# Maltose O-acetyltransferase (Maa) from Bifidobacterium: minibinder interface notes

The target is Maa, a maltose O-acetyltransferase from Bifidobacterium; the sequence shown may be one domain of it.

Target sequence: MMEYGKGHVYELMDQGGPTDNREPYFKEAVDEMMRARTLCAKANATLPDDPSYVGHLEELFGRKLDDVRILTPFTCDFGNRVTFGKGVFINHSAILSASGGIEFGDGVQVAPGVRIATINHDFNARHSMYTYGRVTIKKNAWIGMNVTICPGVTIGEYAVVGAGAVVTKDVPDYGVAVGTPAKVIKMLDPNEQQE

Starting design, a minibinder: DDDAPDSLNAKPKRKKDGSYKVTISLASEDGDAMDLEYDVKLKNPSEEAKKGKLSEKEQKELNKAVFEAANDAIKKFKEKKKKKKQ

Predicted complex (target, then binder):
Amino acid sequence: MMEYGKGHVYELMDQGGPTDNREPYFKEAVDEMMRARTLCAKANATLPDDPSYVGHLEELFGRKLDDVRILTPFTCDFGNRVTFGKGVFINHSAILSASGGIEFGDGVQVAPGVRIATINHDFNARHSMYTYGRVTIKKNAWIGMNVTICPGVTIGEYAVVGAGAVVTKDVPDYGVAVGTPAKVIKMLDPNEQQE
Amino acid sequence: DDDAPDSLNAKPKRKKDGSYKVTISLASEDGDAMDLEYDVKLKNPSEEAKKGKLSEKEQKELNKAVFEAANDAIKKFKEKKKKKKQ
């Protein structure tokens, strides 16, 4: 039986996998998923006018959220795999499947019901083997209501993703992408963007 | 917008004379692809701009040209895709 150092599962996730949930190193991921699930449940059971809900999310992410606003209900399965820039707003009902890593740049706006996936089951070993793709949402992007973002996608600076889109490919900086699958229908003028 | 591209990449490359060659690469999952090239010249470029160090005004000028090129490229991609269906 091979012994693994702390954080080995996360090194594999950063490489895109594969990971094998039958291996001893995967226990660390299972433990984090349970911790994250518990903290999200506490936040979601707290009334919105009770500021202690933010405390549960701060414990989840291991940082203060003075410069980030997240509305509940909220689900994230790996608190240690999400990074936030300043001024990020995540509206209610977001679901983050974050094992592959999720990066939110400064000023990102996330509408209600957005789902971000960073993991795939292996088609031929779907009960045990996973692969991963980091999702990066660059500064000032606007993600519309009920958008799904697939593993490995980068959403460019100031990009707009239309409501209900399924994003399977990168969206360029200033791009407007809509549909299922999302397609780039126009580019915004970078000189016309205001705070 | 079935005819819109699935992906777009814009790559400006500075030339020795301080002008730019802007390549817009577009593709769709069904295999259609285009590379379109646009020549862009800054108006009254500074000596620093000719060496690649753009002022804020010069950067805004380049950004606008790239934005216009990208939108023209999307239009051409959609037109080509429509003709292919006819």

Every structure and every binding outcome on this page was computed; none was measured in a laboratory.

## The second helix, beside the target's Asp189 and Pro190

The first variant carried a single change, K64H. Lys64 sat on the binder's second helix, where its positive charge formed a salt bridge with the target's Asp189. Once histidine was introduced there, the binder became a tighter one, by prediction. His64 still reached the target's Asp189, now through a hydrogen bond. The contacts alone don't explain the gain, since a salt bridge was given up for it. One possible reason is that histidine's shorter, stiffer side chain loses less freedom when it is held in place. K64H was carried forward into the parent sequence.

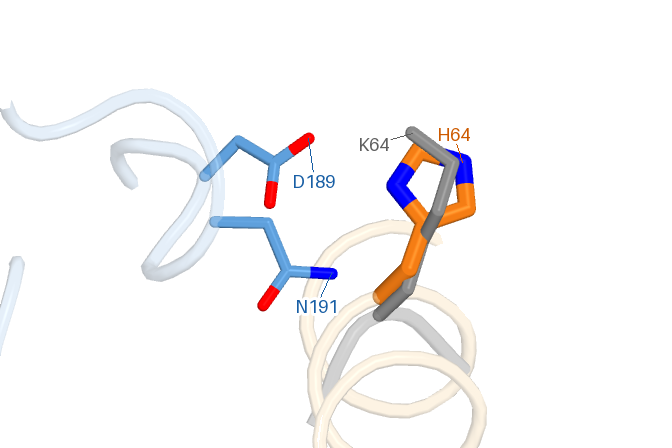
K64H on the binder, with the old side chain in gray, the new one in orange, and the target's Asp189 and Asn191 in blue. These views use one predicted model apiece and draw its polar contacts as dashes; the text follows the consensus of the predictions, so the two can differ.

The next variant combined P5A and F67Y. Pro5, in the binder's N-terminal loop, shared a backbone-to-backbone hydrogen bond with the target's Val184. Phe67, on the second helix, lay against the target's Met187, Leu188, Asp189 and Pro190. Tyrosine keeps the aromatic ring and adds a hydroxyl group. It was this pair that was being evaluated, and the resulting protein was predicted to be a looser binder of the target than the parent sequence. Yet Ala5 kept the backbone hydrogen bond, and Tyr67 touched the same four target residues. The listed contacts therefore don't explain the loss. The added hydroxyl may have suited a largely nonpolar surface poorly, but the two changes were not separated. The parent sequence stayed as it was.

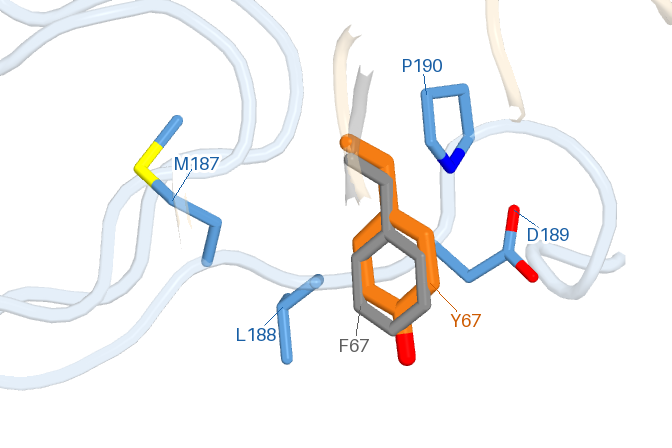
F67Y on the binder, with the target's Met187, Leu188, Asp189 and Pro190.

## The N-terminal loop and first strand, along the target's Lys183 to Ile185

This variant paired A4D with A70V. Ala4, in the N-terminal loop, rested against the target's Lys183 and Ile185. Ala70, on the second helix, touched the target's Met187. One change brought in a negative charge, the other a slightly larger nonpolar side chain. As for A4D with A70V, the binder ended up binding much worse in the prediction. The model no longer gave a trustworthy placement for the binder, so no new contacts can be described for either residue. A charge placed where a small nonpolar group had touched the target's Ile185 could be part of the cause, but the pair can't be untangled. Neither change was kept.

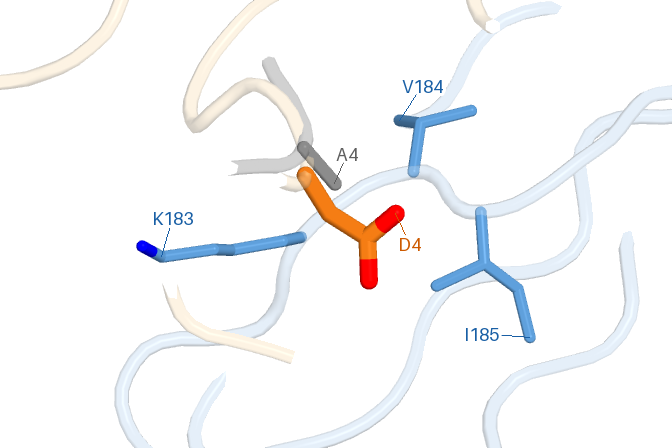
A4D on the binder, with the target's Lys183, Val184 and Ile185.

D6L and N9K came next, both on the binder's first strand. Asp6 formed a salt bridge with the target's Lys183, while Asn9 had no lasting contact with the target. Once both changes were in, the binder was predicted to become a tighter one. Leu6 gave up the salt bridge and settled against the target's Lys169 and Pro181. Lys9 still made no lasting contact. Nearby, the backbone of the binder's Asp2 gained a hydrogen bond to the target's Lys183, and Leu8 now also met the target's Val184. In exchange, Ala4 lost its contact with the target's Lys183, and Glu29 lost its contact with Lys169. A likely reason is that leucine's nonpolar side chain suits the proline and the carbon chain of the lysine, though N9K can't be ruled out as a contributor. Both changes joined K64H in the parent sequence.

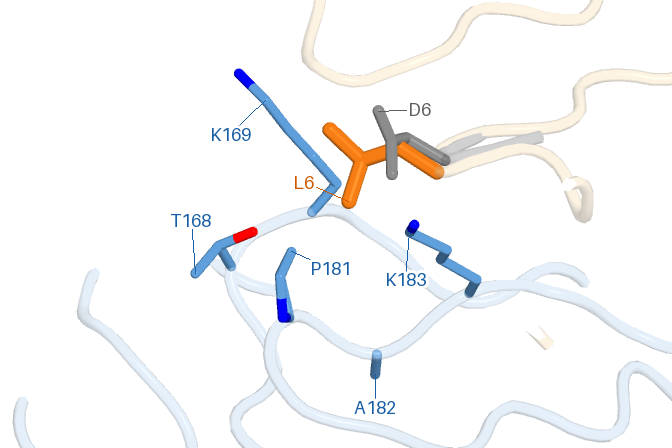
D6L on the binder, with the target's Thr168, Lys169, Pro181, Ala182 and Lys183.

## The helix at positions 60 and 67

Here K60R was tried together with F67I. The backbone of Lys60 made a hydrogen bond to the target's Asn191, and the residue also lay against that asparagine. Phe67 still covered the target's Met187, Leu188, Asp189 and Pro190. It was K60R plus F67I under evaluation, and the resulting protein was predicted to be a far looser binder than the parent sequence. No dependable pose came out of the model, so the fate of these contacts is unknown. Isoleucine is nonpolar like phenylalanine but has no flat ring to spread over the four target residues, which may have mattered. Arginine's share is unresolved. The parent sequence was unchanged.

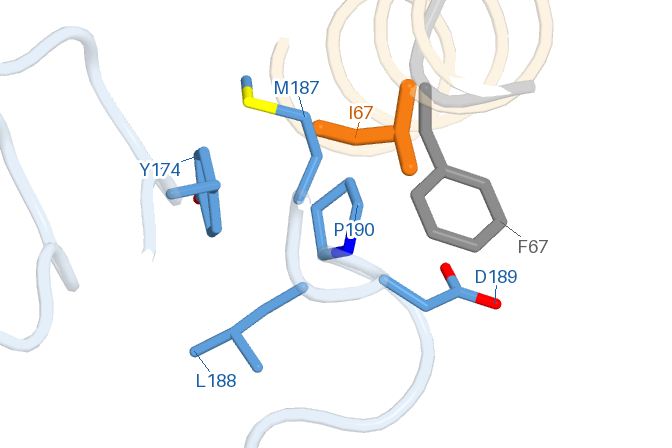
F67I on the binder, with the target's Tyr174, Met187, Leu188, Asp189 and Pro190.

## Strand, loop and helix around the target's Lys183 and Met187

The following variant joined P5E to I74K. Pro5 held its backbone hydrogen bond with the target's Val184. Ile74, further along the second helix than Phe67, packed against the target's Ile185 and Lys186. Both changes introduced charge, one negative and one positive. As for P5E with I74K, the binder ended up binding much worse, according to the prediction. The predicted complex was too uncertain to assign contacts to either new residue. Lysine at position 74 would put a positive charge near the target's own Lys186, a plausible source of repulsion, but P5E may have contributed as well. The parent sequence remained in place.

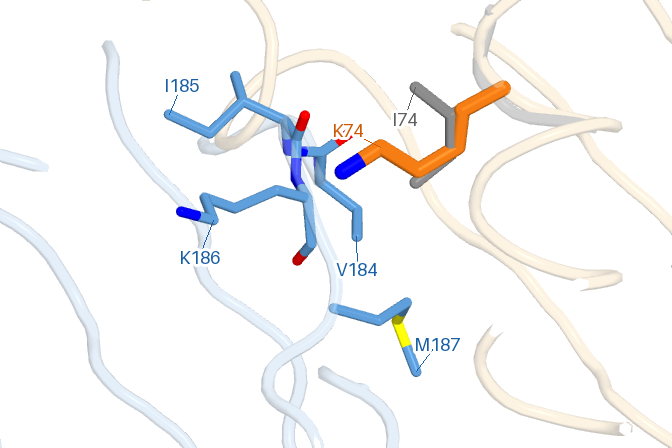
I74K on the binder, laid onto the earlier design's pose, with the target's Val184, Ile185, Lys186 and Met187.

A10K and E29D were then introduced together. Ala10, on the first strand, had no lasting contact with the target. Glu29, in a loop, lay against the target's Pro181. Once these two changes were made, the binder was predicted to become a tighter one. The side chain of Lys10 formed a hydrogen bond to the backbone of the target's Asp173 and also packed on Met187. Asp29 formed a salt bridge with the target's Lys183, and the binder's Ile74 gained a contact with Met187. The likely reason is that the longer, polar lysine reached a part of the target that alanine couldn't, while the acid at position 29 found an opposite charge. How much each change gave is not known. Both were carried forward.

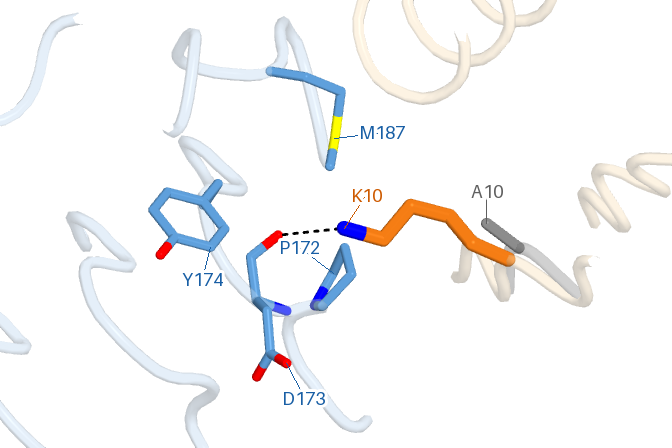
A10K on the binder, with the target's Pro172, Asp173, Tyr174 and Met187.

L6G and A70V formed the next variant. Leu6 lay against the target's Lys169 and Pro181, and Ala70 against Met187. Glycine has no side chain beyond a hydrogen, whereas valine is somewhat larger than alanine. It was this combination being evaluated, and the resulting protein was predicted to be a looser binder of the target than the parent sequence. Gly6 made only fleeting contact with the target's Lys169, Ala182 and Lys183, while Val70 still packed on Met187. Around them, Pro5 lost its packing on the target's Val184 and Leu8 its packing on Met187. Asp29 switched its salt bridge from the target's Lys183 to Lys169, and Asn63 gained a hydrogen bond to the target's Asn191. The loss of leucine's nonpolar bulk is a reasonable explanation, though A70V was present too. The parent sequence kept Leu6 and Ala70.

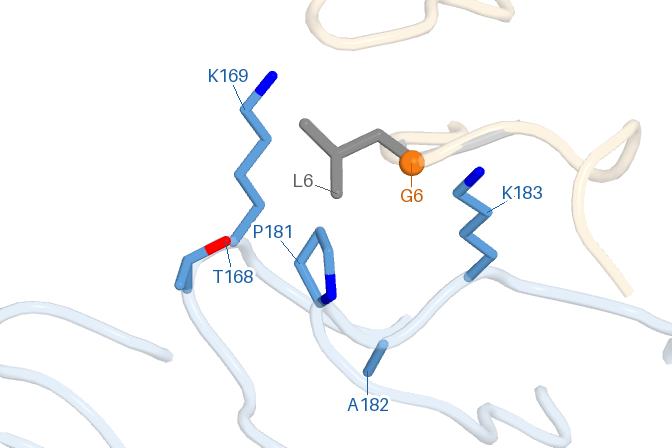
L6G on the binder, with the target's Thr168, Lys169, Pro181, Ala182 and Lys183.

## The middle of the helix and its neighbours

N71I was tested alone. Asn71, on the second helix, used its side chain for a hydrogen bond to the backbone of the target's Met187, and packed on that residue as well. Isoleucine is of similar size but nonpolar. As for N71I, the binder ended up binding much worse in the prediction. The model offered no reliable arrangement of the complex. The simplest inference is that isoleucine can't replace the hydrogen bond that asparagine's side chain had provided. Asn71 stayed in the parent sequence.

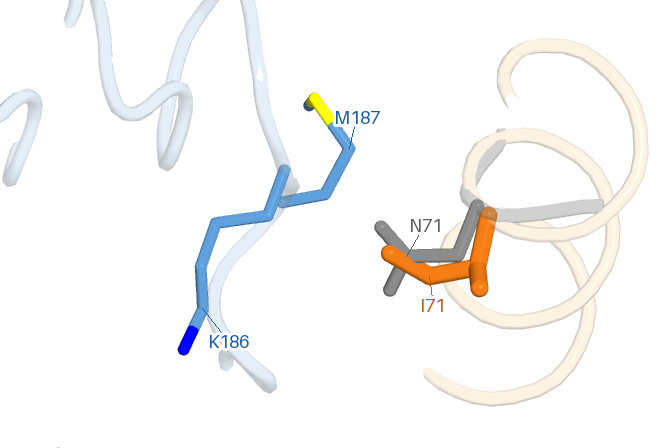
N71I on the binder, laid onto the earlier design's pose, with the target's Lys186 and Met187.

Next came D29F with F67I. Asp29 held the salt bridge with the target's Lys183, and Phe67 packed on Met187, Leu188, Asp189 and Pro190. Once the two changes were introduced, the binder became a much weaker one, by prediction. Neither new residue could be placed with confidence. Phenylalanine at position 29 has no charge to pair with the target's Lys183, and isoleucine at position 67 lacks the aromatic ring. Either could account for the drop, and the variant doesn't say which. The parent sequence was not altered.

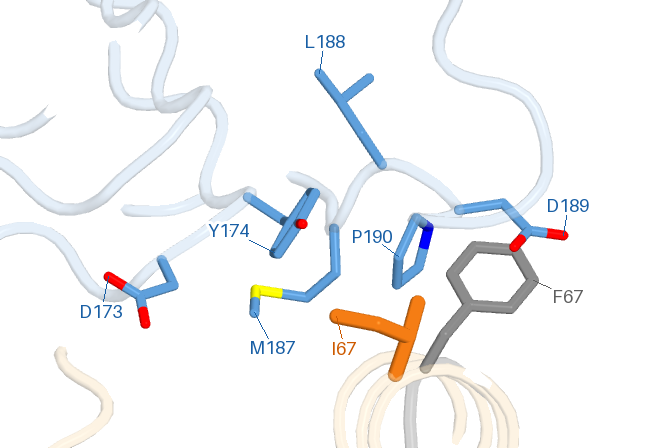
F67I on the binder, with the target's Asp173, Tyr174, Met187, Leu188, Asp189 and Pro190.

K10F was paired with K60Q. The side chain of Lys10 made a hydrogen bond to the backbone of the target's Asp173 and packed on Met187. Lys60 contributed its backbone hydrogen bond to the target's Asn191, along with some packing there. It was K10F and K60Q being evaluated together, and the resulting protein was predicted to be a far looser binder than the parent sequence. The pose was again too uncertain to read contacts from. Phenylalanine's side chain can't form the hydrogen bond that Lys10 had made, which may be part of the reason. The effect of K60Q can't be isolated. Both lysines were retained.

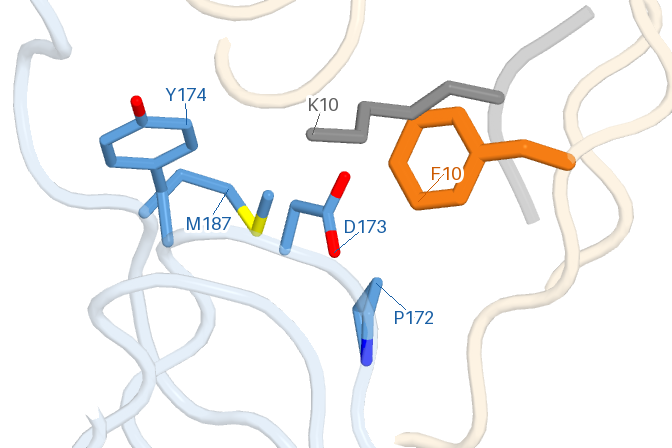
K10F on the binder, with the target's Pro172, Asp173, Tyr174 and Met187.

## Back along the N-terminal loop and strand

A4E was a single change. Ala4, in the N-terminal loop, now packed only on the target's Ile185. Glutamate is longer and negatively charged, and the target's Lys183 lay close by. As for A4E, the binder ended up binding worse, by prediction. Glu4 actually touched more of the target, packing on Lys183, Val184 and Ile185. However, the backbone of the binder's Asp2 lost its hydrogen bond to the target's Lys183. That loss may be why the extra contact didn't pay, but the contacts explain the result only in part. Ala4 was kept.

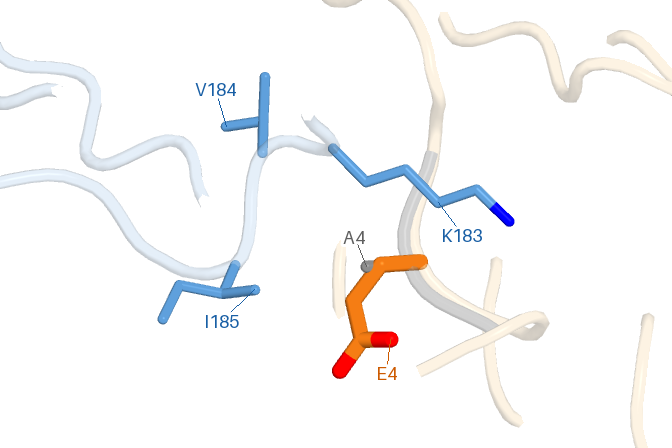
A4E on the binder, with the target's Lys183, Val184 and Ile185.

L8V and F67H were tried as a pair. Leu8, on the first strand, packed on the target's Pro172, Val184 and Met187, and Phe67 covered its usual four target residues. Valine is a shorter nonpolar side chain; histidine has a smaller, more polar ring. Once both were introduced, the binder was predicted to become a much weaker one. The model gave no firm placement for either residue. Reduced nonpolar contact at one or both positions would fit the result, but the shares are unknown. The parent sequence went on unchanged.

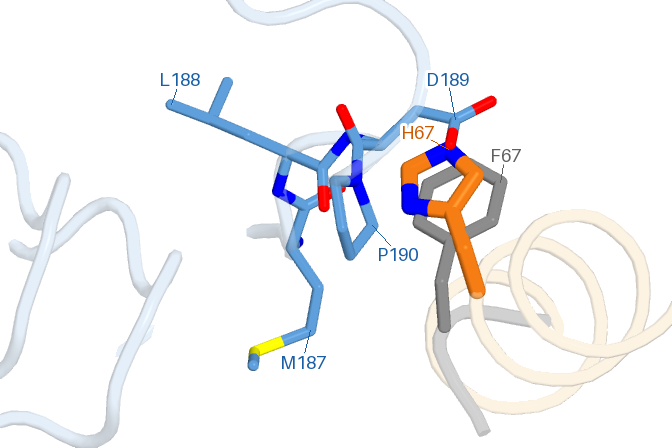
F67H on the binder, with the target's Met187, Leu188, Asp189 and Pro190.

## The far end of the helix, the N-terminus and position 67

I74T was tested by itself. Ile74 packed on the target's Ile185, Lys186 and Met187. Threonine is smaller and carries a hydroxyl group. It was this change being evaluated, and the resulting protein was predicted to be a far looser binder of the target than the parent sequence. Thr74 kept only slight contact with the target's Val184 and Ile185. The smaller, more polar side chain probably couldn't replace isoleucine's nonpolar packing. Ile74 remained.

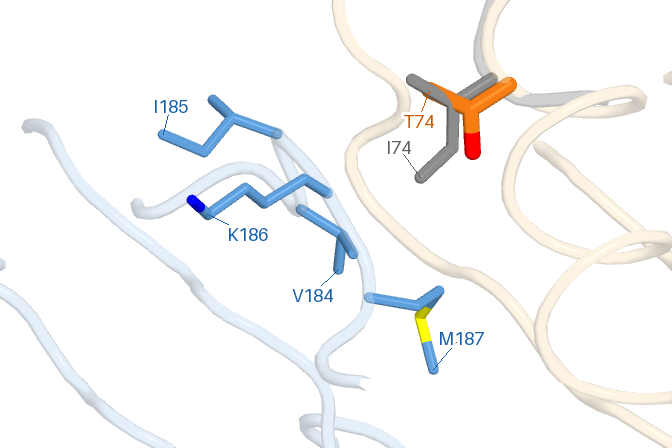
I74T on the binder, with the target's Val184, Ile185, Lys186 and Met187.

D1S altered the binder's first residue. Asp1 sat in the N-terminal loop and only grazed the target's Lys183 and Ile185. As for D1S, the binder ended up binding about as well as before, in the prediction. Ser1 grazed the same two target residues. With so little contact on either side of the change, removing the charge probably had little to act on. The parent sequence kept Asp1.

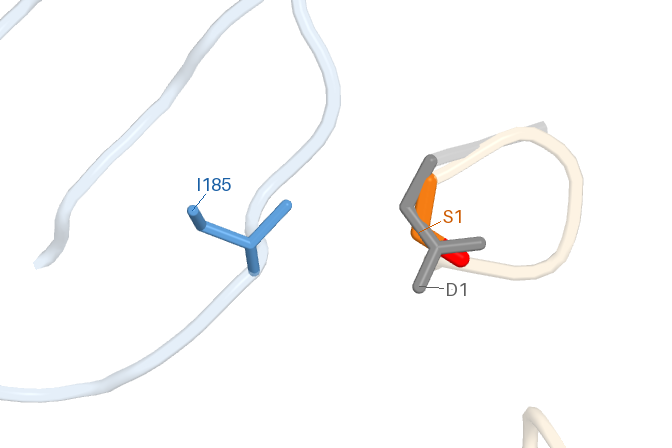
D1S on the binder, with the target's Ile185.

F67L was a single change on the second helix. Phe67 packed on the target's Met187, Leu188, Asp189 and Pro190, and leucine is also nonpolar but has no ring. Once leucine was in place, the binder became a much weaker one, by prediction. The modelled complex lost its well-defined pose. Since nothing else was altered, the drop belongs to this position, and the likely reason is the loss of the broad aromatic face. Phe67 was kept.

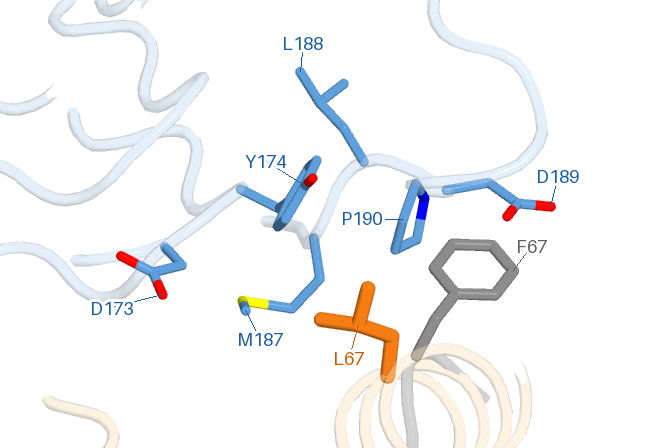
F67L on the binder, with the target's Asp173, Tyr174, Met187, Leu188, Asp189 and Pro190.

F67S was combined with A70F. Phe67 had the same four target neighbours, and Ala70 packed on the target's Met187. The pair removed a large ring from one position and added one nearby. It was this swap being evaluated, and the resulting protein was predicted to be a far looser binder of the target than the parent sequence. Neither new residue had a dependable position. The ring at position 70 evidently didn't make up for the one missing at 67, and it may have been too bulky beside Met187. The parent sequence stood.

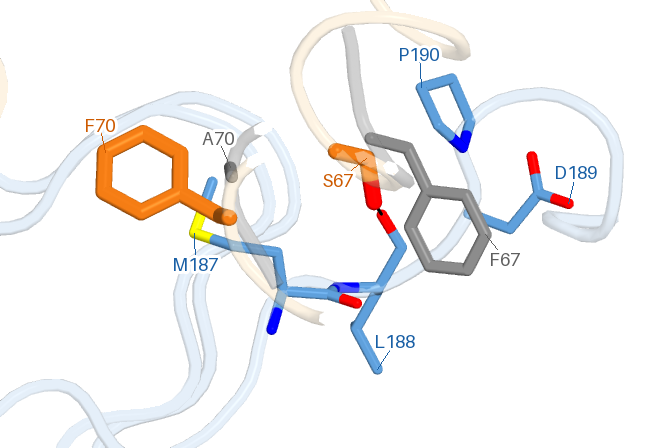
F67S and A70F on the binder, with the target's Met187, Leu188, Asp189 and Pro190.

## The resulting design

The best design overall was the parent sequence carrying K64H, D6L, N9K, A10K and E29D. It was predicted to bind far better than the starting design, with a confidently modelled interface.

Final design: DDDAPLSLKKKPKRKKDGSYKVTISLASDDGDAMDLEYDVKLKNPSEEAKKGKLSEKEQKELNHAVFEAANDAIKKFKEKKKKKKQ

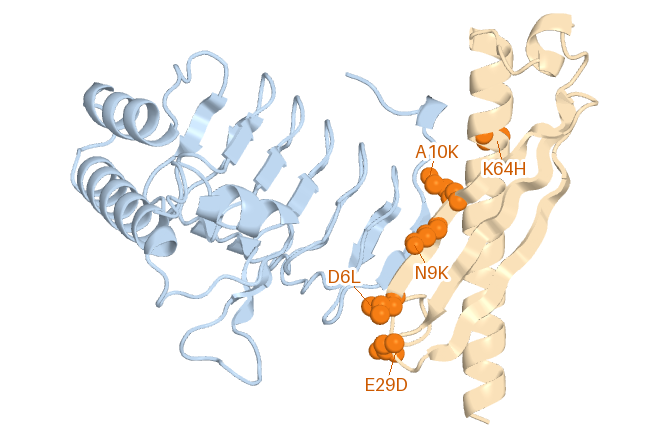
The whole final complex, with the target in pale blue, the binder in pale orange, and the side chains that differ from the start shown as orange spheres.

## What this target wants from a binder

The predictions favor a binder that lays a helix and a strand across the target's Lys183 to Asn191 stretch. On the helix, position 67 calls for phenylalanine: leucine alone was predicted to be much worse, and every other replacement also lost ground, though always in company. Position 74 needs a nonpolar side chain such as isoleucine, since threonine alone cost a great deal. Position 71 needs asparagine's side chain to hydrogen-bond with the backbone of Met187, and isoleucine there was strongly disfavored. At position 64, histidine facing Asp189 was favored over lysine. Alanine is the safe choice at position 70, although its larger replacements were only tested alongside other changes.

On the N-terminal side, position 4 favors a small, uncharged residue, as glutamate alone was predicted to weaken binding. Leucine at position 6 suits Lys169 and Pro181, lysine at position 10 can reach the backbone of Asp173, and aspartate at position 29 can pair with Lys183. Those three preferences rest on changes made in pairs, so they are less certain. So is the case for keeping Pro5, Leu8 and Lys60. Position 1 appears free to vary, at least to serine.

The main things to avoid are trading the aromatic ring at 67 for another kind of side chain, putting polar or charged groups at 74, and removing the hydrogen-bonding side chain at 71. More contact is not a reliable guide by itself: Glu4 touched more of the target and was still predicted to bind worse.